Changing a Minibinder Against a Bacterial HPt Domain-Containing Protein

Target sequence: MIMEEQKTFDYEKFLKHVLNKTDLAAEIMHIFFEDINSFTQSLVRAVETEDFALLRKTAHRLKGSSLNVCAGKLSELFLRLEGIGKTNSVEGATELIGEIFGELENFKQEVRNSNIIDN

Starting binder sequence: MIKITKKKMKKIAEKVKKKAEKNPKTKLGKKLYVFYKFYEWVMAQGDDDEDNYQQLYRVLKRIL

In silico complex, binder last:
């Protein structure tokens, strides 16, 4: 199955699982962005305080949230961040969080282009 | 605030399914049916994570 490349945002897959009902898609996406906005401070704090458990738990949460909105690339990055936290270390976490913020901007752009959320 | 367990979310989802089946032509019934299908997909992904139950509950509250 060579088709399982991680995507920034798999629009067709997302719409399929909400039966093409864009109003529900919008509500799910709003909740995702609320979670991202709420928990990015926890990631930064976890690195600053070397709180491996907080880093691991927050990354795990955001990995799952990313899967639920078909943000495959984000989910993979959060999985890697969770892995760092499991090593009882924050080594490399700052660089990875930078990659996550860059991919989050890519994801936001694709969601905007899809018109799921009406600005 | 409210901690939603896997068992509680499954119980809520069963109620949602029944309400959607009883009211298939109403706006709410149609929304609840779509929510139930999304719930099924999320639960089928195999990630037994309590955060999924919280997210599903928050989605449900927004459409109620």
């Amino acid at each position: 199955m060579i088709m399982e490349e991680q995507k920034t945002f798999d629009y067709e897959k997302f719409l399929k699982h909400v039966l093409n009902k864009t109003d529900l898609a919008a509500e799910i996406m709003h909740i995702f962005f609320e979670d991202i906005n709420s928990f990015t401070q926890s990631l930064v704090r976890a690195v600053e305080t070397e709180d491996f458990a907080l880093l691991r738990k927050t990354a795990h949460r955001l990995k799952g949230s990313s899967l639920n909105v078909c943000a495959g690339k984000l989910s993979e990055l959060f999985l890697r961040l969770e892995g760092i936290g499991k090593t009882n270390s924050v080594e490399g976490a700052t660089e990875l969080i930078g990659e996550i913020f860059g991919e989050l901007e890519n994801f936001k752009q694709e969601v905007r282009n899809s018109n799921i959320i009406d600005n | 605030m409210i901690k939603i367990t896997k068992k509680k979310m499954k119980k809520i989802a069963e109620k949602v399914k029944k309400k959607a089946e009883k009211n298939p032509k109403t706006k709410l019934g149609k929304k609840l049916y779509v929510f139930y299908k999304f719930y099924e997909w999320v639960m089928a992904q195999g990630d037994d994570d309590e955060d999924n139950y919280q997210q599903l509950y928050r989605v449900l509250k927004r459409i109620l």

Every structure and binding outcome here comes from computation, not measurement.

Problem: The starting binder is the current lead. What does W41→Y, in its second helix, do?

Solution: Predicted binding is reduced. Tryptophan hydrogen-bonds to target H17 and lies against N68 and C70. Tyrosine gains K13 and a hydrogen bond to the L67 backbone, but loses C70 and the bond to H17. Its hydroxyl may favor a less suitable ring position.

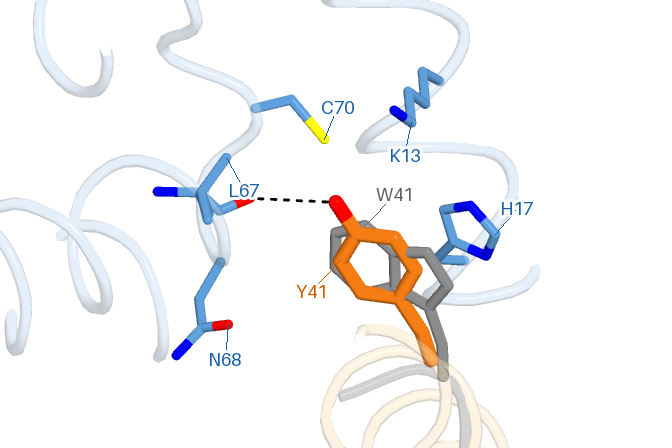
W41→Y near target H17, L67 and C70, with the old side chain gray, the new one orange and target residues blue. The close-ups each come from a single predicted structure, whose polar contacts are dashed; a bond that most other predictions lack is treated as absent in the text.

Problem: How does a mutant with V34→W in helix 2 and N52→H in helix 3 fare?

Solution: Predicted affinity falls sharply, and the binder cannot be placed reliably. V34 sat among target V18, L19, K21 and L24, while N52 hydrogen-bonded to target N68. Tryptophan may be too bulky, but either change could be responsible.

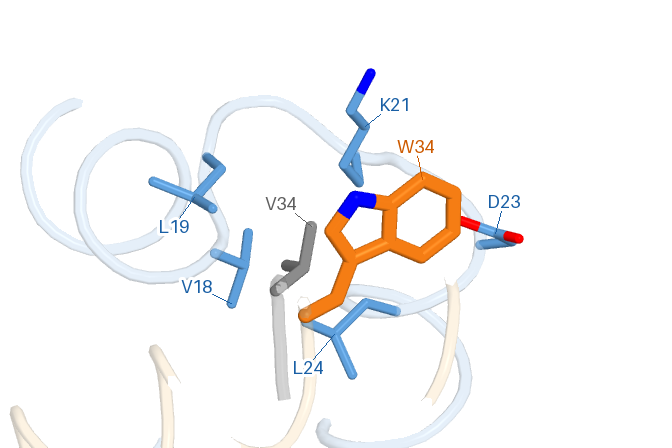
V34→W beside target V18, L19, K21 and L24.

Problem: What happens when W41→Y is paired with F38→W, one turn away?

Solution: The mutant is predicted to bind more weakly. W38 keeps phenylalanine's contacts with target V18 and I28 and adds backbone hydrogen bonds to H17 and N68. Y41 again trades its bond to H17 for one to L67. Since W41→Y was unfavorable alone, W38 cannot be singled out.

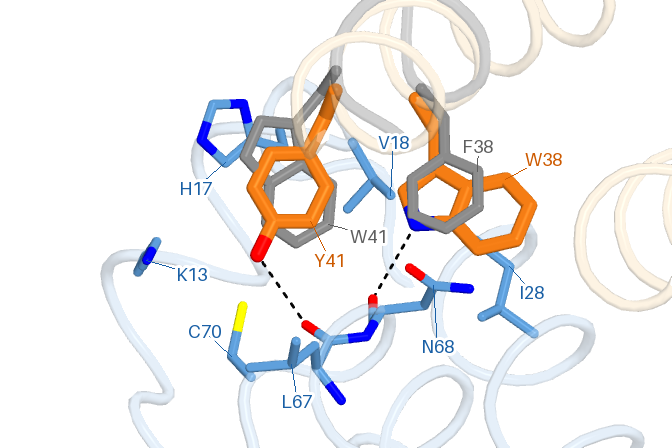
F38→W and W41→Y near target H17, V18, I28 and N68.

Problem: What follows from R62→Q in helix 3?

Solution: Predicted affinity falls. Arginine forms salt bridges with target E27 and E34 and rests against I31, whereas glutamine only touches E27. This acidic patch appears to favor a long, positive side chain.

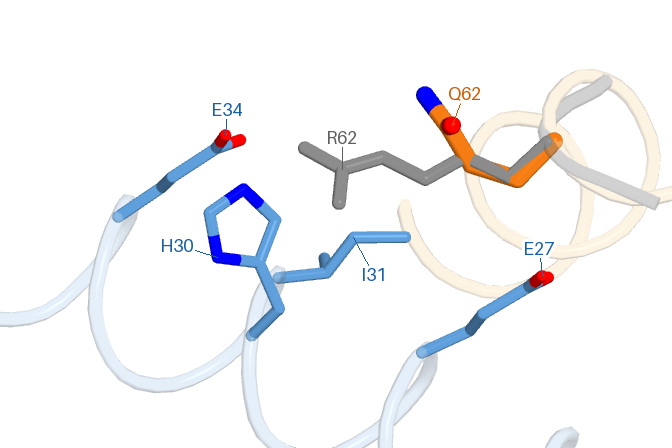
R62→Q facing target E27, I31 and E34.

Problem: How does the neighboring change I63→V compare?

Solution: Predicted binding is essentially unchanged. Both side chains only graze target L24, so removing a methyl group probably costs little.

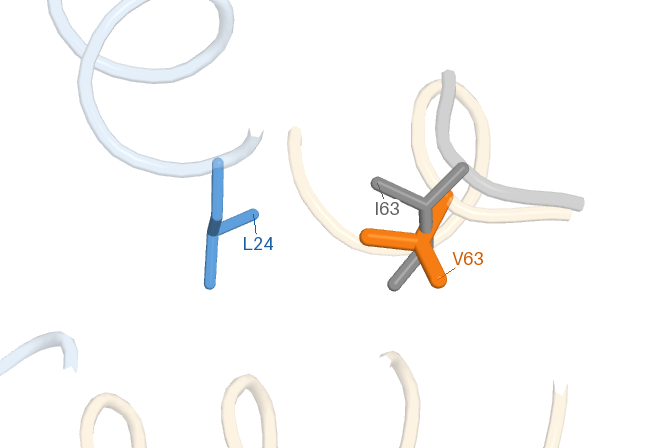
I63→V beside target L24.

Problem: What does R62→D do?

Solution: Predicted binding is reduced. The salt bridges and the contact with target I31 disappear, and aspartate puts a negative charge near E27. Repulsion may contribute, though the glutamine mutant suggests that losing arginine is enough.

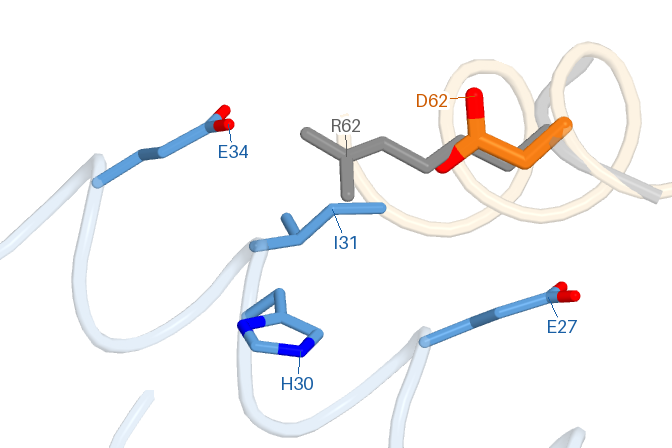
R62→D near target E27 and E34.

Problem: What comes of combining V34→D with N52→L?

Solution: The mutant is predicted to bind far more weakly, with no dependable bound structure. Aspartate would bring charge to the greasy patch around target V18, L19 and L24, and leucine cannot replace asparagine's hydrogen bond to N68. Either could explain the drop.

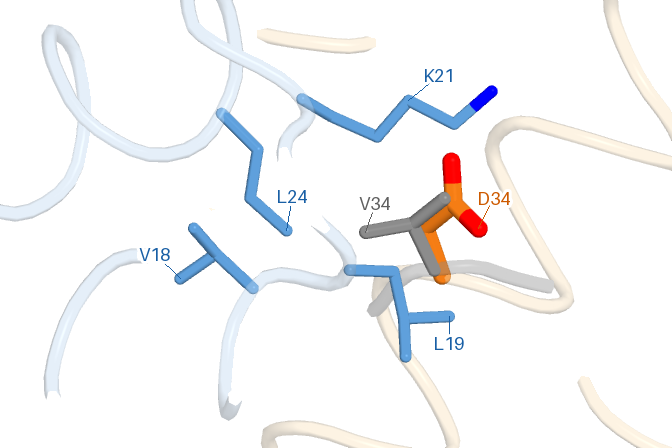
V34→D among target V18, L19, K21 and L24.

Problem: How does V42→H in helix 2 fare with D47→Y in the following loop?

Solution: Predicted affinity falls steeply. H42 hydrogen-bonds to target N68, which valine simply touched, and Y47 meets L67, where aspartate only brushed H60. Meanwhile binder Q45 and N52 lose their hydrogen bonds to N68, and W41 loses contact with it. Disturbing this network is a plausible cause, though the changes are not separated.

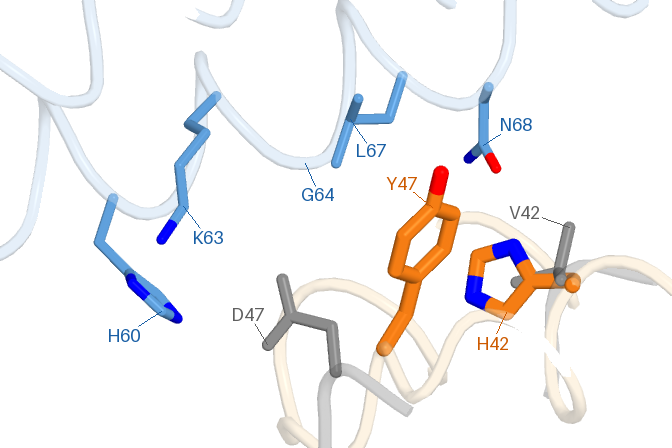
V42→H and D47→Y near target H60, L67 and N68.

Problem: What is the effect of K31→V and F38→Y, both in helix 2?

Solution: Predicted binding is improved, and this mutant becomes the current lead. Lysine only skimmed target D23, while valine rests against K21. Y38 retains the contacts with V18 and I28 and adds a hydrogen bond to the N68 backbone. Elsewhere, binder I63 settles against target L24, and Q55 loses S65. Removing a positive charge near K21 and adding the hydroxyl could both help, so neither gets sole credit.

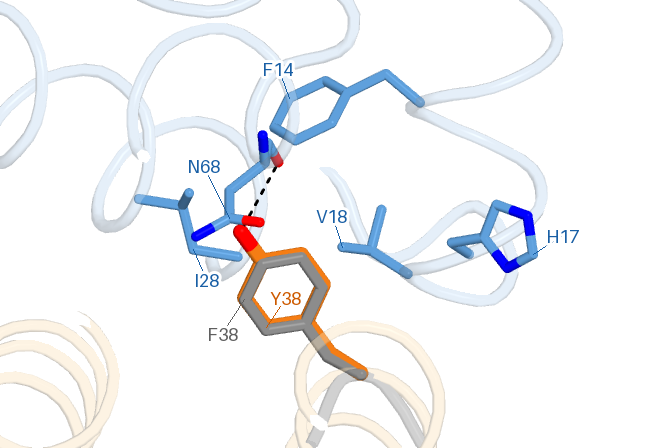
F38→Y among target V18, I28 and N68.

Problem: What do W41→L and the loop change D49→Q do to the current lead?

Solution: Predicted binding is greatly reduced, and the model finds no trustworthy placement. Leucine lacks the broad ring that covered target H17, N68 and C70, and glutamine removes the charge from a residue that hydrogen-bonded to H60. Their shares of the loss are unknown.

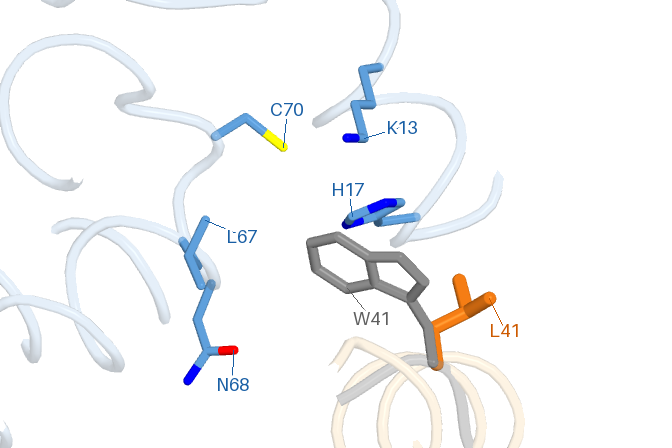
W41→L near target H17, N68 and C70.

Problem: How does Q55→F in helix 3 perform?

Solution: The mutant is predicted to bind more tightly and becomes the current lead, keeping V31 and Y38. Glutamine hydrogen-bonded to target N68, whereas phenylalanine lies against I28, I31, S65 and N68. Binder W41 also reaches K13, and Q45 engages L67 and its backbone. Covering the isoleucines seems to be worth more than the lost hydrogen bond.

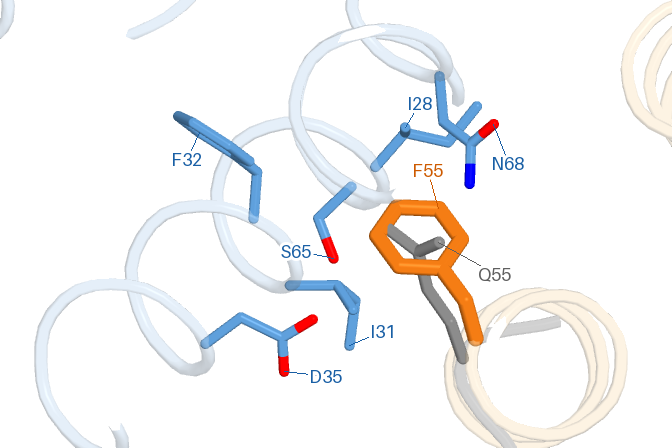
Q55→F among target I28, I31, S65 and N68.

Problem: What happens with K8→L in helix 1 plus W41→F?

Solution: Predicted affinity holds about level, so the current lead stays. Position 8 has no lasting target contact with either residue. F41 still covers target K13, H17, N68 and C70 without hydrogen-bonding to H17. That bond thus looks dispensable here, and its loss alone may not explain the tyrosine result.

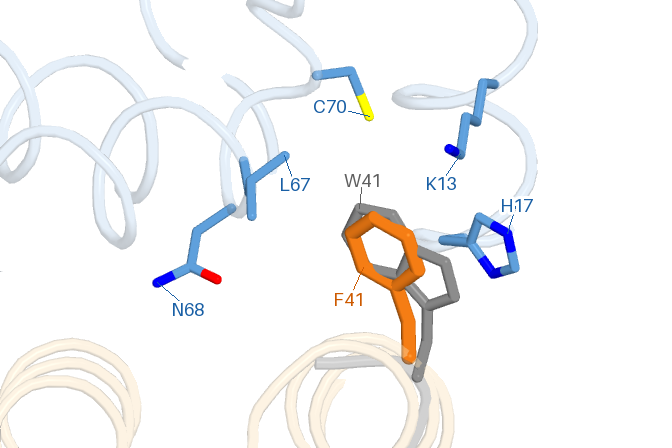
W41→F against target K13, H17, N68 and C70.

Problem: What does V31→L do?

Solution: Predicted binding is about the same. Leucine touches target K21 as valine does, suggesting that either size fits. Binder Q45 loses its contacts with L67 at no evident cost.

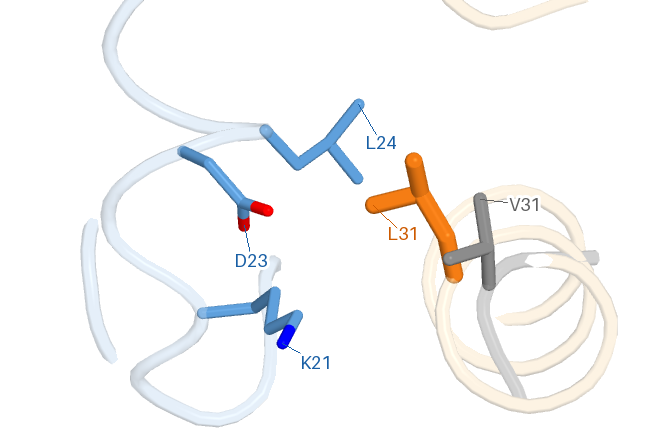
V31→L beside target K21.

Problem: What if V31→L is joined by D51→N in helix 3?

Solution: Predicted binding is again effectively unchanged. L31 still meets target K21, and N51 stays against R61, with a hydrogen bond replacing aspartate's salt bridge. A neutral polar partner seems adequate there.

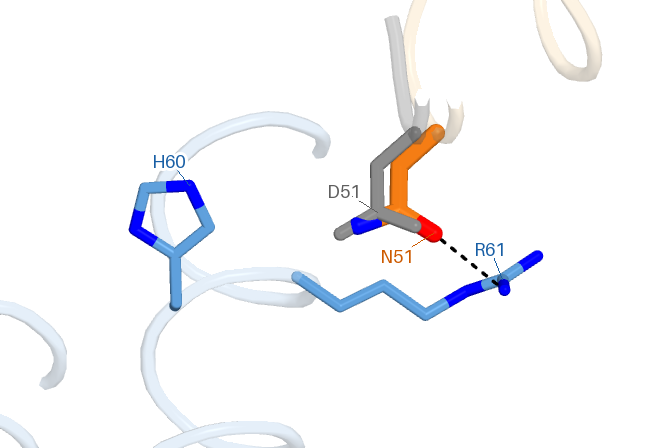
D51→N near target H60 and R61.

Problem: How do Y33→W and F35→V in helix 2 compare with the current lead?

Solution: Predicted affinity hardly moves. W33 makes only a glancing contact with target L19, which tyrosine lay against, and position 35 just brushes L24 before and after. Both positions appear peripheral.

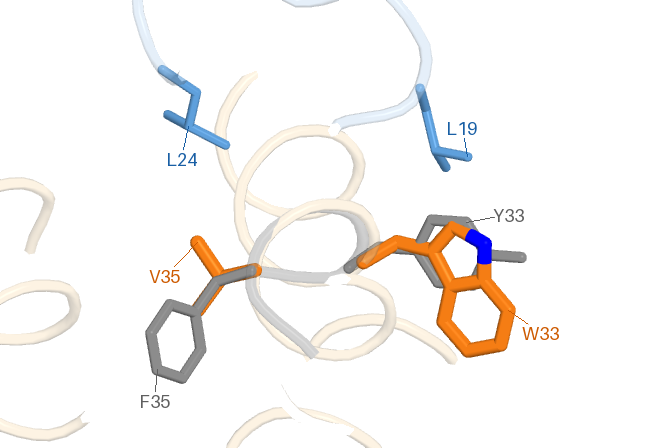
Y33→W and F35→V near target L19 and L24.

Problem: What results from F55→L?

Solution: The mutant is predicted to bind more weakly. Leucine keeps target I31 and N68 but loses I28 and S65. The contacts of binder W41 with K13 and Q45 with L67 also go. Hydrophobicity alone seems insufficient without the ring's size and shape.

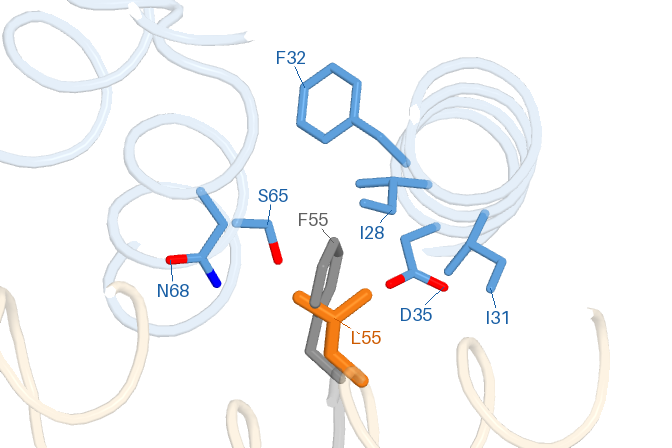
F55→L near target I28, I31, S65 and N68.

Problem: What is the effect of Q45→I in helix 2?

Solution: Predicted binding is much as before. Isoleucine still touches target L67 but cannot hydrogen-bond to its backbone, and binder D47 gains contact with H60. The hydrogen bond appears optional.

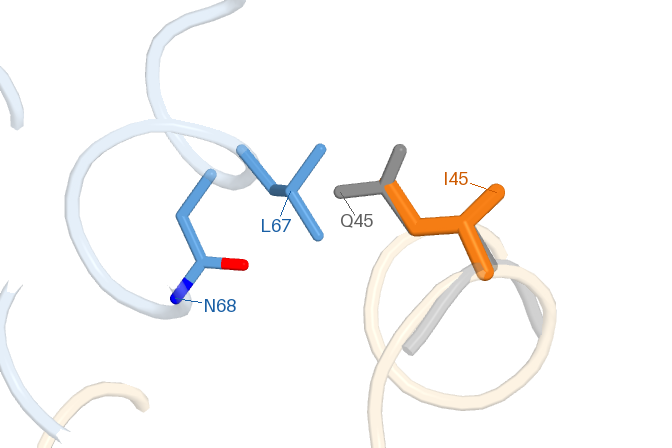
Q45→I beside target L67 and N68.

Problem: How does F55→N fare?

Solution: Predicted affinity falls. Asparagine touches target I31 and hydrogen-bonds to D35, but gives up I28, S65 and N68. As with glutamine and leucine, poorer coverage of this surface is the likely reason.

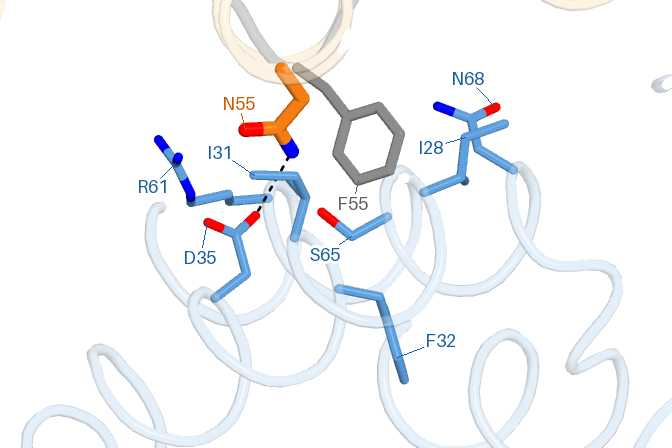
F55→N near target I28, I31, D35 and S65.

The best design overall carries K31→V, F38→Y and Q55→F. It is predicted to bind more tightly than the starting binder, with a confidently modelled interface.

Final binder sequence: MIKITKKKMKKIAEKVKKKAEKNPKTKLGKVLYVFYKYYEWVMAQGDDDEDNYQFLYRVLKRIL

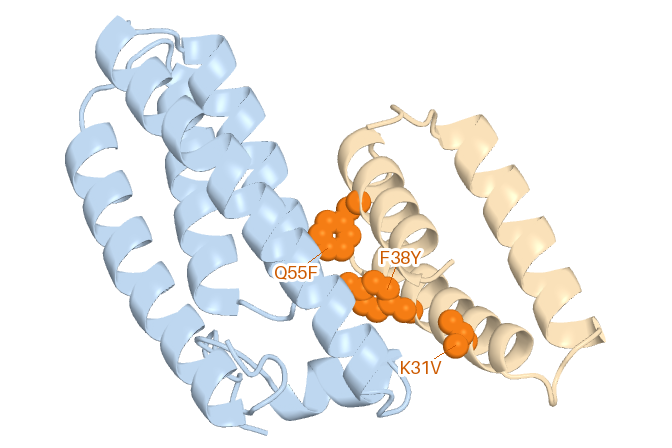
The final complex, with the target pale blue, the binder pale orange and the changed side chains as orange spheres.

The predictions favor a binder that covers the target's hydrophobic surface with aromatic rings and meets its acidic patch with arginine. The clearest preferences are phenylalanine at binder position 55, over target I28 and I31, and arginine at 62, facing E27 and E34. Binder R58 adds salt bridges to E34 and D35, and V59 adds hydrophobic contact, though neither was varied. Position 41 suits tryptophan or phenylalanine against target H17 and C70. Tyrosine at 38, reaching the target's N68 backbone, and valine at 31, beside K21, are favored as a pair.

The predictions disfavor tyrosine at 41, smaller side chains at 55, and glutamine or aspartate at 62. They also argue for keeping binder V34, V42, D47, D49 and N52, although the large losses there all came from paired changes. Positions 8, 31, 33, 35, 45, 51 and 63 tolerate the alternatives tried on their respective leads, as with leucine for valine at 31, and an extra hydrogen bond is no guarantee of higher predicted affinity.